# Substitutions in a minibinder against a GNAT-family acetyltransferase

The target is a GNAT-family acetyltransferase from Nitrospinaceae, or possibly one domain of it.

Target sequence: MPETVAVREGRPEDALIITKYNRAMANETESKCLHTQTVLKGVQAGLARPELCRYFVAEVAGHVIGQAMITYEWSDWRNGQLWWLQSVYVHPDHRRQGVFRKLYRHIESLARTASDVRGIRLYVEEKNRSSQSVYAKLGLLPAGYHVYEREFE

The starting design is an 88-residue helical minibinder: GEEEKKKAKERAQLRAIRKMLKKVLALIAPPTFTLAQKKHIVEQIKELQALYAAFLKDNPDSPVYEQKKDEFEVLEDVRAQLIEEINQ

Structure prediction before any mutation:
């Protein structure tokens, strides 16, 4: 039987694999070793609070091989929401097989059917040309902003 | 037959693992823990790890093991971190 990638909403029992993938993402993209309990608690809190974020997973034969999360921004100028795509990760053995596209198209479909969602945004590192190419093919274009931040201790 | 009995045992072991996993995740969910809670969580993770070890011994060729490996690495990190906190 051909292996079919299916996308679904994240569940509380996905917390461990989502934590693993968040830690792997941080290691691969920023050379950071995130504290496991901190990430697990954040993932569990996010899974329990759909008004703050929603997780989606991609499965093959019941095995989670990819994920994405959305968060929300209110835009008073647009009288509506912008959805932020975050925590995107696909297991290395399943890359370049359309898994991210399936995750994105599922989320895009939800966003386009919602009454007040005006667009989708994401962050991508300036040096990550491979991901930028993927996003451009999906119609995600540079927005012309720099992200500035001040972290609190 | 024998193959059906082996599959039934595998499914029963996976059900036990999933049930214990839900219990452990609920125990870990609170933002903070008392000393007694930390000790209890450590023991529950050890029990879950034992169920997983038995599953691997009985089912060395199971395709399910790869995702469970990743999940159990996260659990081991949590267990080790809690032990460090207990010993402070």
């Amino acid at each position: 039987m051909p292996e079919t990638v299916a996308v679904r909403e994240g569940r509380p029992e996905d917390a461990l694999i989502i934590t693993k993938y968040n830690r792997a993402m941080a290691n691969e993209t920023e050379s950071k070793c995130l504290h496991t309990q901190t990430v697990l608690k954040g993932v569990q809190a996010g899974l329990a609070r759909p008004e703050l974020c929603r997780y989606f997973v991609a499965e093959v034969a019941g095995h989670v091989i990819g994920q994405a999360m959305i968060t929300y921004e209110w835009s008073d100028w647009r009288n509506g929401q912008l959805w932020w795509l975050q925590s995107v990760y696909v297991h290395p053995d399943h890359r370049r097989q359309g898994v991210f596209r399936k995750l994105y198209r599922h989320i895009e479909s939800l966003a386009r059917t919602a009454s007040d969602v005006r667009g989708i945004r994401l962050y991508v590192e300036e040096k990550n040309r491979s991901s930028q190419s993927v996003y451009a093919k999906l119609g995600l274009l540079p927005a012309g902003y720099h992200v500035y931040e001040r972290e609190f201790e | 037959g024998e193959e059906e009995k082996k599959k039934a045992k595998e499914r029963a072991q996976l059900r036990a693992i999933r049930k214990m996993l839900k219990k452990v995740l609920a125990l870990i969910a609170p933002p903070t823990f008392t000393l007694a809670q930390k000790k209890h969580i450590v023991e529950q993770i050890k029990e879950l790890q034992a169920l997983y070890a038995a599953f691997l011994k009985d089912n060395p060729d199971s395709p399910v093991y790869e995702q469970k490996k990743d999940e159990f690495e996260v659990l081991e990190d949590v267990r080790a971190q809690l032990i460090e906190e207990i010993n402070q």

The site spans two helical stretches of the target, P12 to R23 and T36 to Q44, along with H35, the segment from A61 to V64, and loop residues H91 and D93. All structures and binding effects here are computed estimates that have not been tested by experiment.

Each design modifies the binder and is compared with the best design so far. Substitutions are carried forward only where stated.

## E47K

E47K leaves predicted binding about the same. This helix 2 position makes no steady contact with the target as either glutamate or lysine, which probably explains why reversing its charge matters so little.

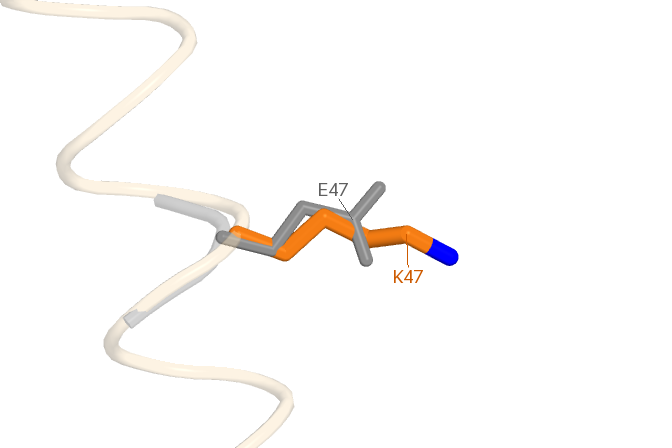
E47K, with no target residue near enough to draw; close-ups show the old side chain in gray, the new in orange and target residues in blue. Throughout, dashed lines are the polar contacts of just the one model drawn; the text follows the consensus of the predictions, so the two can differ.

## L21W/E71Q

L21W/E71Q is predicted to diminish binding sharply. In helix 1, W21 rests on target L16 as the leucine did, and in helix 3, Q71 keeps the glutamate's contacts with target L16 and I17. Binder I28 and F33 lose their contacts with target K41, while binder P31 gains one. Added bulk or lost charge could be responsible, but the pair cannot be separated.

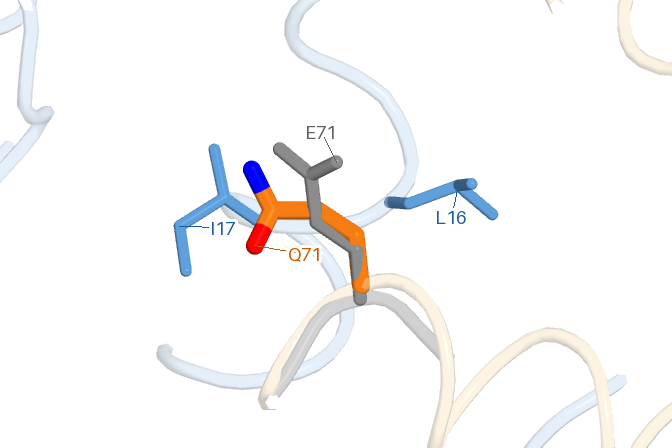
E71Q beside target L16 and I17.

## V78Y

V78Y makes little difference in the prediction. The valine in helix 3 touches target Q37, and the larger tyrosine also reaches target L40. That extra packing may be offset nearby, where binder I28, P30 and F33 let go of target K41 and P31 bonds to it instead.

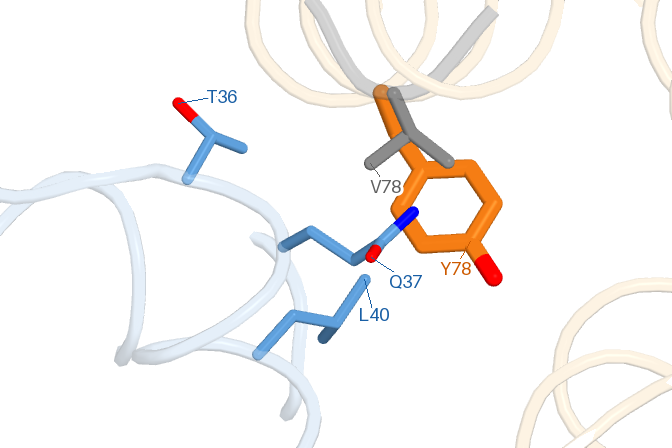
V78Y with target T36, Q37 and L40.

## E85N

E85N comes out far ahead in the prediction. Near the end of helix 3, the glutamate hydrogen-bonds to target Q37, whereas the shorter asparagine has no steady partner. Elsewhere, binder L21, L25 and P63 gain packing against target E13, A15 and A61, respectively, while some packing on target L16 and Q37 disappears. These shifts do not clearly explain the gain. E85N is carried forward in the best design so far.

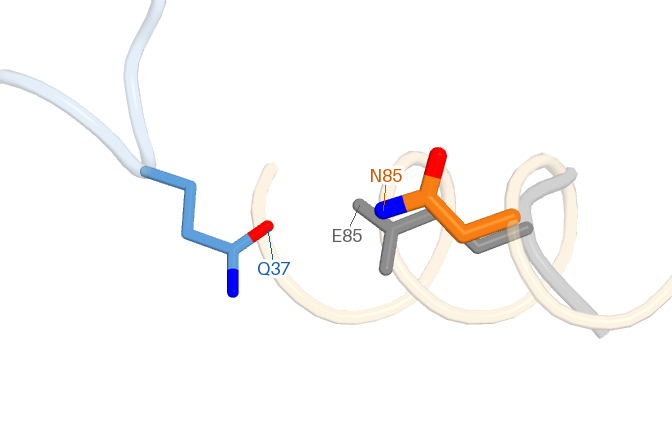
E85N near target Q37.

## Q67L/D70N

Q67L/D70N is expected to be a much weaker binder. In helix 3, Q67 lies against target I17, H63 and V64 and hydrogen-bonds to the backbone of that valine. Leucine cannot make this bond and retains only target H63. Neutral N70 still touches target K20 but loses the aspartate's salt bridge. Either polar loss could contribute.

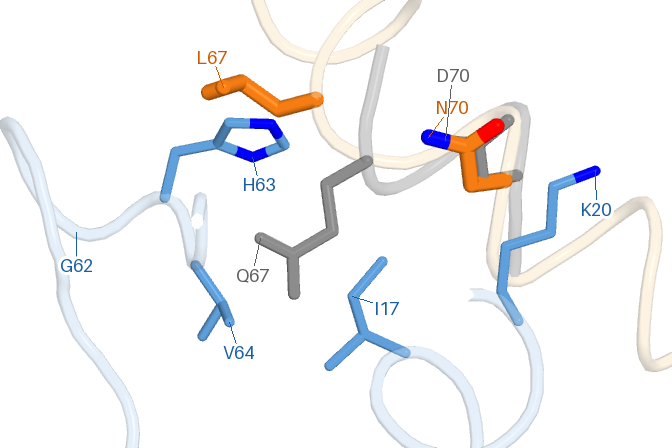
Q67L/D70N with target I17, K20, H63 and V64.

## V64I

With V64I, predicted binding holds steady. This binder loop residue sits against target G62 and H63 before and after, so the extra methylene seems to fit without adding much.

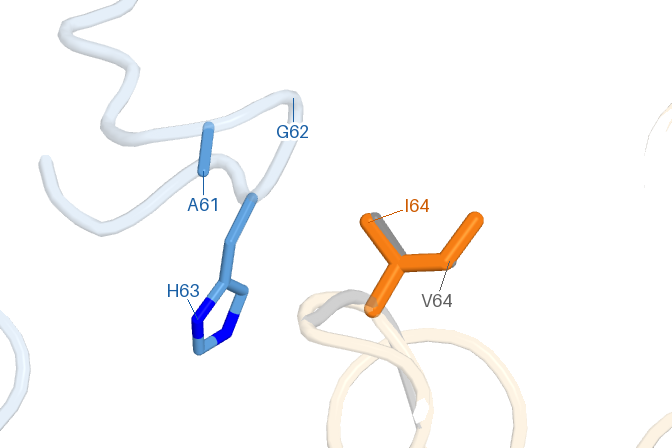
V64I beside target A61, G62 and H63.

## D70F

D70F comes out level in the prediction. The salt bridge to target K20 is gone, but the ring lies against target I17, K20 and Y21. Broader nonpolar contact plausibly compensates for the lost charge pair.

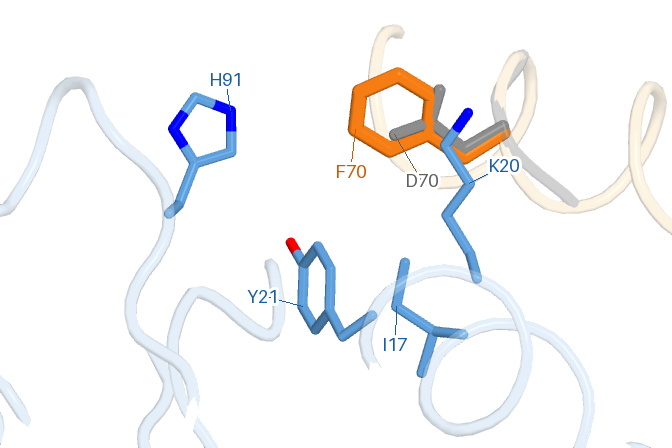
D70F among target I17, K20, Y21 and H91.

## K22R/E66F

The model sees no real change from K22R/E66F. In helix 1, arginine preserves the lysine's packing and salt bridge with target E13. In helix 3, F66 gives up the glutamate's hydrogen bond to target H91 but also removes a negative charge close to target D93, and these effects may cancel.

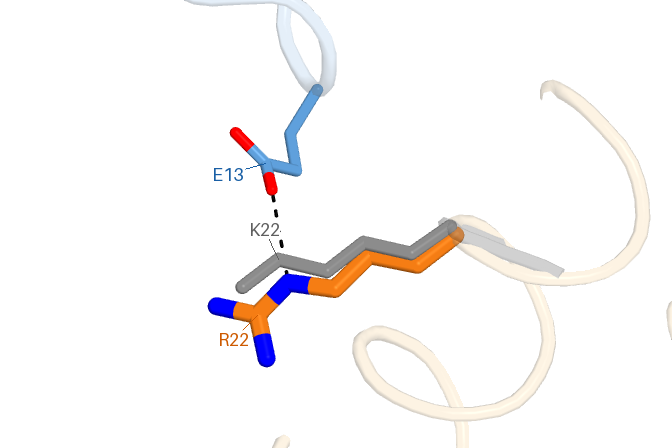
K22R next to target E13.

## D70F/Q81E

D70F/Q81E is about as likely to bind as the best design so far, by the model. F70 again trades its salt bridge for packing on target I17, K20 and Y21. In helix 3, E81 keeps the glutamine's hydrogen bonds to target H35 and the Q37 backbone, adding bonds to the target's Q37 side chain and T36 backbone. The richer network brings no evident benefit.

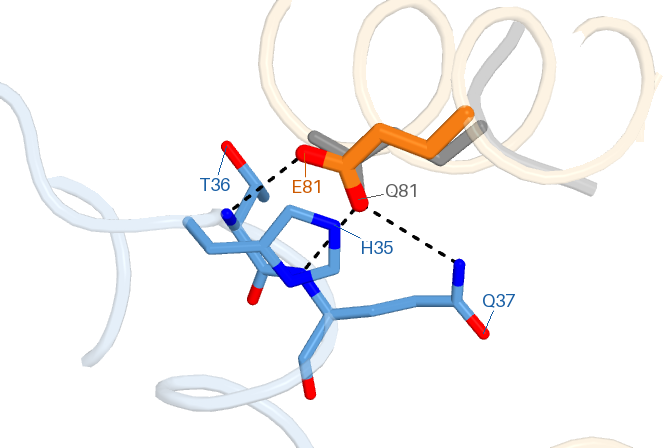
Q81E with target H35, T36 and Q37.

## L25E/Q67N

L25E/Q67N is a predicted loss. L25, in helix 1, touches target A15 and makes a backbone hydrogen bond with target Q44; the glutamate merely rests against Q44. N67 keeps the glutamine's contacts and adds a hydrogen bond to target H63, while binder K22 loses its salt bridge to target E13. This suggests a loosened helix 1, although neither substitution is tested alone.

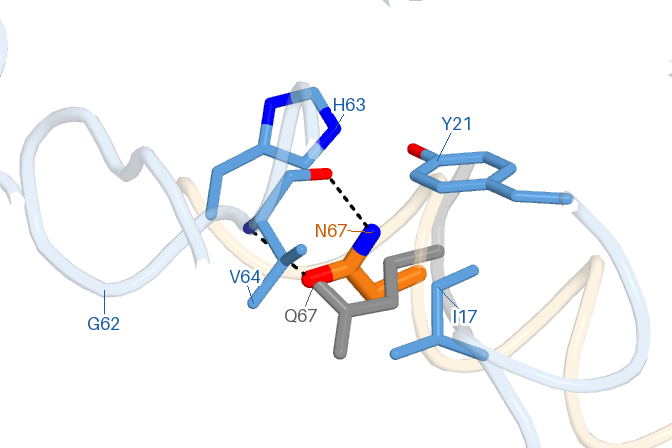
Q67N with target I17, G62, H63 and V64.

## E71W

E71W falls far behind in the prediction. The glutamate lies against target L16, and tryptophan extends to target E13 as well. Binder L21 loses its packing on both residues, and binder K22 its packing on E13. The large ring may displace helix 1 from this patch, and the lost negative charge may also matter.

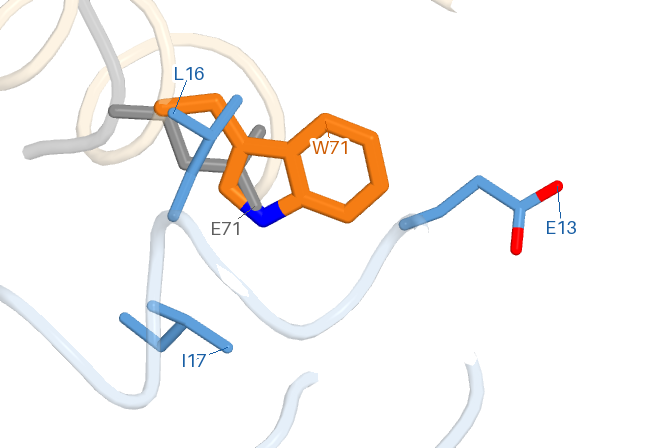
E71W beside target E13, L16 and I17.

## D70K

D70K is predicted to diminish binding. Lysine touches target I17 and K20 and hydrogen-bonds to target H91, but it replaces a salt bridge with like charges side by side. Binder P63 and V64 also lose packing on target A61 and H63. Since phenylalanine is tolerated here, repulsion from target K20 is a likelier cause than the missing salt bridge alone.

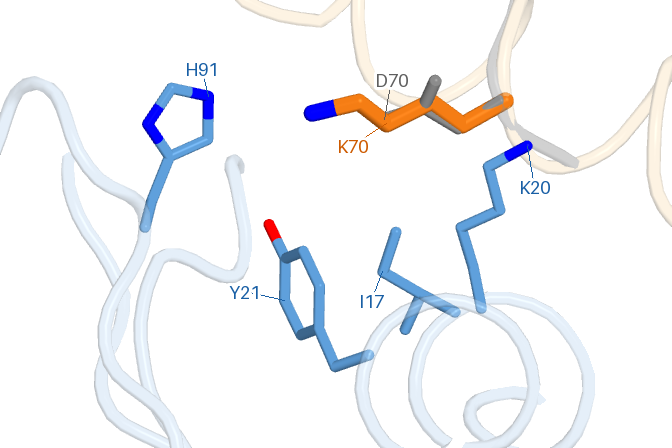
D70K among target I17, K20, Y21 and H91.

## F33A/V78A

F33A/V78A has no appreciable effect on predicted binding. Alanine at loop position 33 removes the ring's contact with target K41. V78 only grazes target T36 and L40 in the best design so far, and A78 makes a backbone hydrogen bond with target Q37. Neither original side chain appears essential.

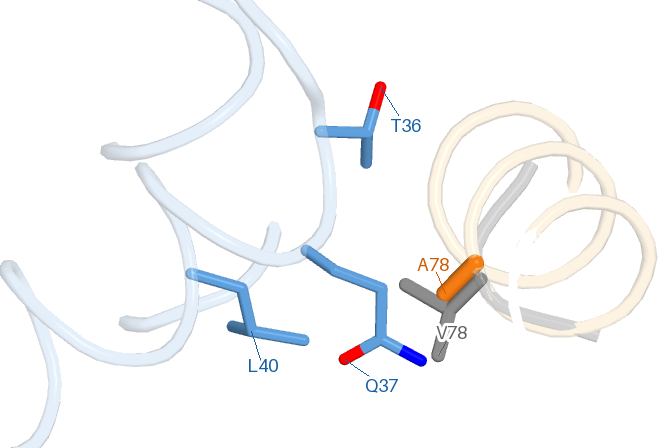
V78A with target T36, Q37 and L40.

## F33Q/N85E

F33Q/N85E is predicted to boost binding. Q33 hydrogen-bonds to target K41, which the phenylalanine only leaned against; an amide is a natural partner for lysine's charged tip. N85E restores the original glutamate and its hydrogen bond to target Q37. Both bonds may help, though this comparison cannot divide the credit. Both substitutions are carried forward in the best design so far.

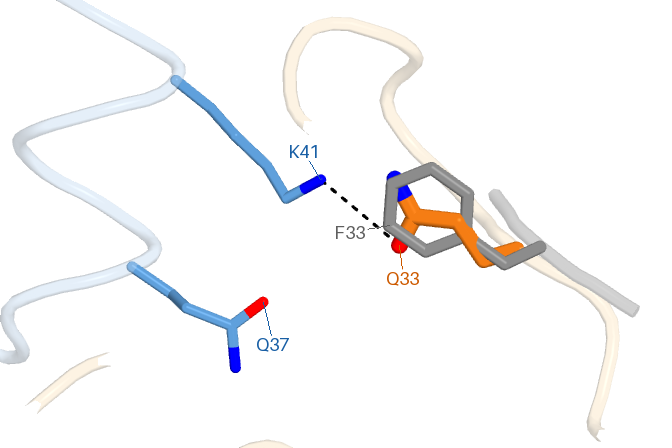
F33Q with target Q37 and K41.

## Y52L/D77Y

Y52L/D77Y produces a large predicted loss. In helix 2, Y52 scarcely reaches target L16, and leucine has no steady contact. In helix 3, D77 forms a salt bridge with target R23 and a hydrogen bond with target T36, whereas tyrosine keeps only the packing on T36. Losing these polar links is the more obvious cause, but Y52L could also disturb the binder's fold.

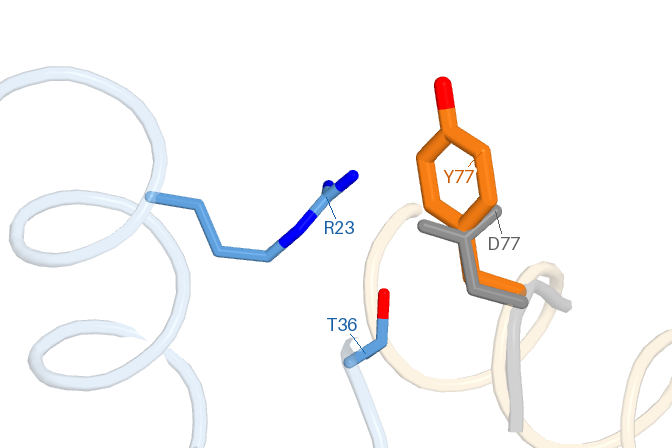
D77Y beside target R23 and T36.

## E66K

Predicted binding is essentially unchanged by E66K. Lysine turns the like-charge approach to target D93 into a salt bridge, but abandons the glutamate's packing on target H63 and H91 and its hydrogen bond to H91. The exchange appears even.

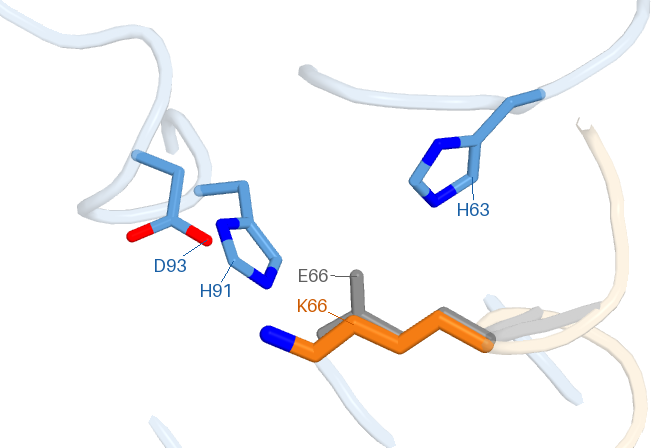
E66K with target H63, H91 and D93.

## E71K

E71K is far less likely to bind, by the model. Lysine keeps the contact with target L16, reaches target I17 and hydrogen-bonds to the target E13 backbone. Meanwhile, binder L25, P63 and V64 lose packing on target A15, A61 and G62. Every design that replaces E71 is predicted to be much weaker, suggesting that its charge or fit matters in a way its own contacts do not reveal.

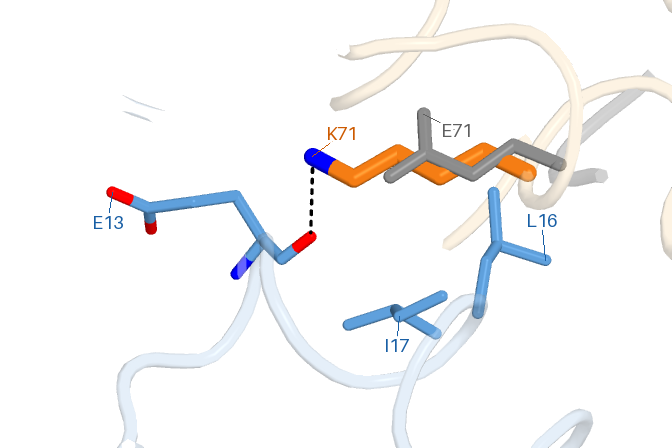
E71K beside target E13, L16 and I17.

## E66S

E66S neither gains nor loses in the prediction. The small serine hydrogen-bonds to target H63 in place of H91 and removes the negative charge near target D93. As with phenylalanine and lysine, the position seems accommodating.

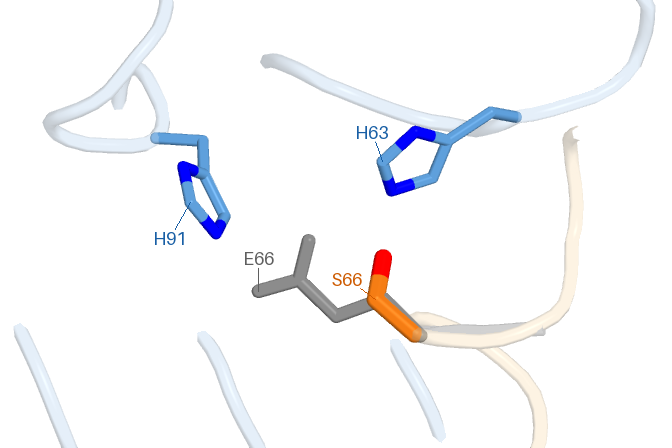
E66S with target H63 and H91.

## The best design

The best design overall comes from the F33Q/N85E step: GEEEKKKAKERAQLRAIRKMLKKVLALIAPPTQTLAQKKHIVEQIKELQALYAAFLKDNPDSPVYEQKKDEFEVLEDVRAQLIEEINQ

It is expected to be a much stronger binder than the start, and its interface is modelled with confidence. Because position 85 has returned to glutamate, F33Q is the only net substitution, which ties the overall predicted gain to Q33. Why E85N also comes out ahead with F33 present remains unexplained.

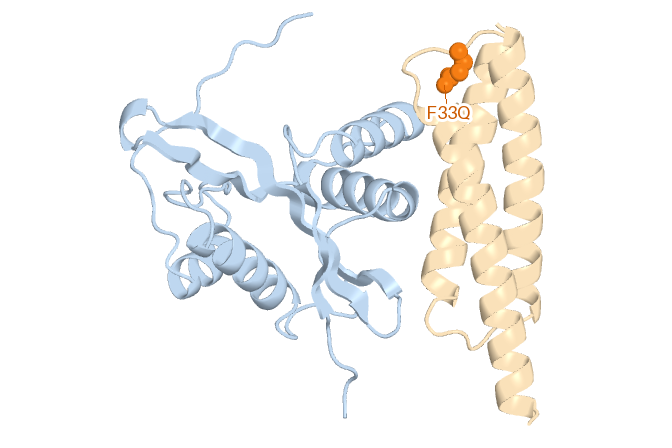
The final complex, with the target in pale blue, the binder in pale orange and the side chain that differs from the start as orange spheres.

## What this target wants from a binder

The predictions favor a nonpolar center with polar partners around it. Binder L21, L25, V74 and L75 cover target A15, L16 and T19, although none is tested alone. At the edge, glutamine at binder position 33 suits target K41 better than phenylalanine.

The best models keep glutamate at binder position 71 beside target L16, aspartate at 77 facing target R23 and T36, and a positive side chain at 22 for target E13. They also keep an amide at 67 to bond with the target V64 backbone, and a hydrogen-bonding side chain at 81 for target H35 and Q37. The evidence for these is firmest at 71, since the others change only in pairs. Binder position 70, facing target K20, accepts aspartate or phenylalanine, while 47, 64, 66 and 78 tolerate the alternatives tried.

The predictions argue against tryptophan or lysine at binder position 71 and a positive charge at 70. With less certainty, they also disfavor giving up the polar links at 67 and 77, adding bulk at 21 or placing an acid at 25. Extra contacts alone are a poor guide to predicted binding, particularly when neighboring binder residues lose theirs.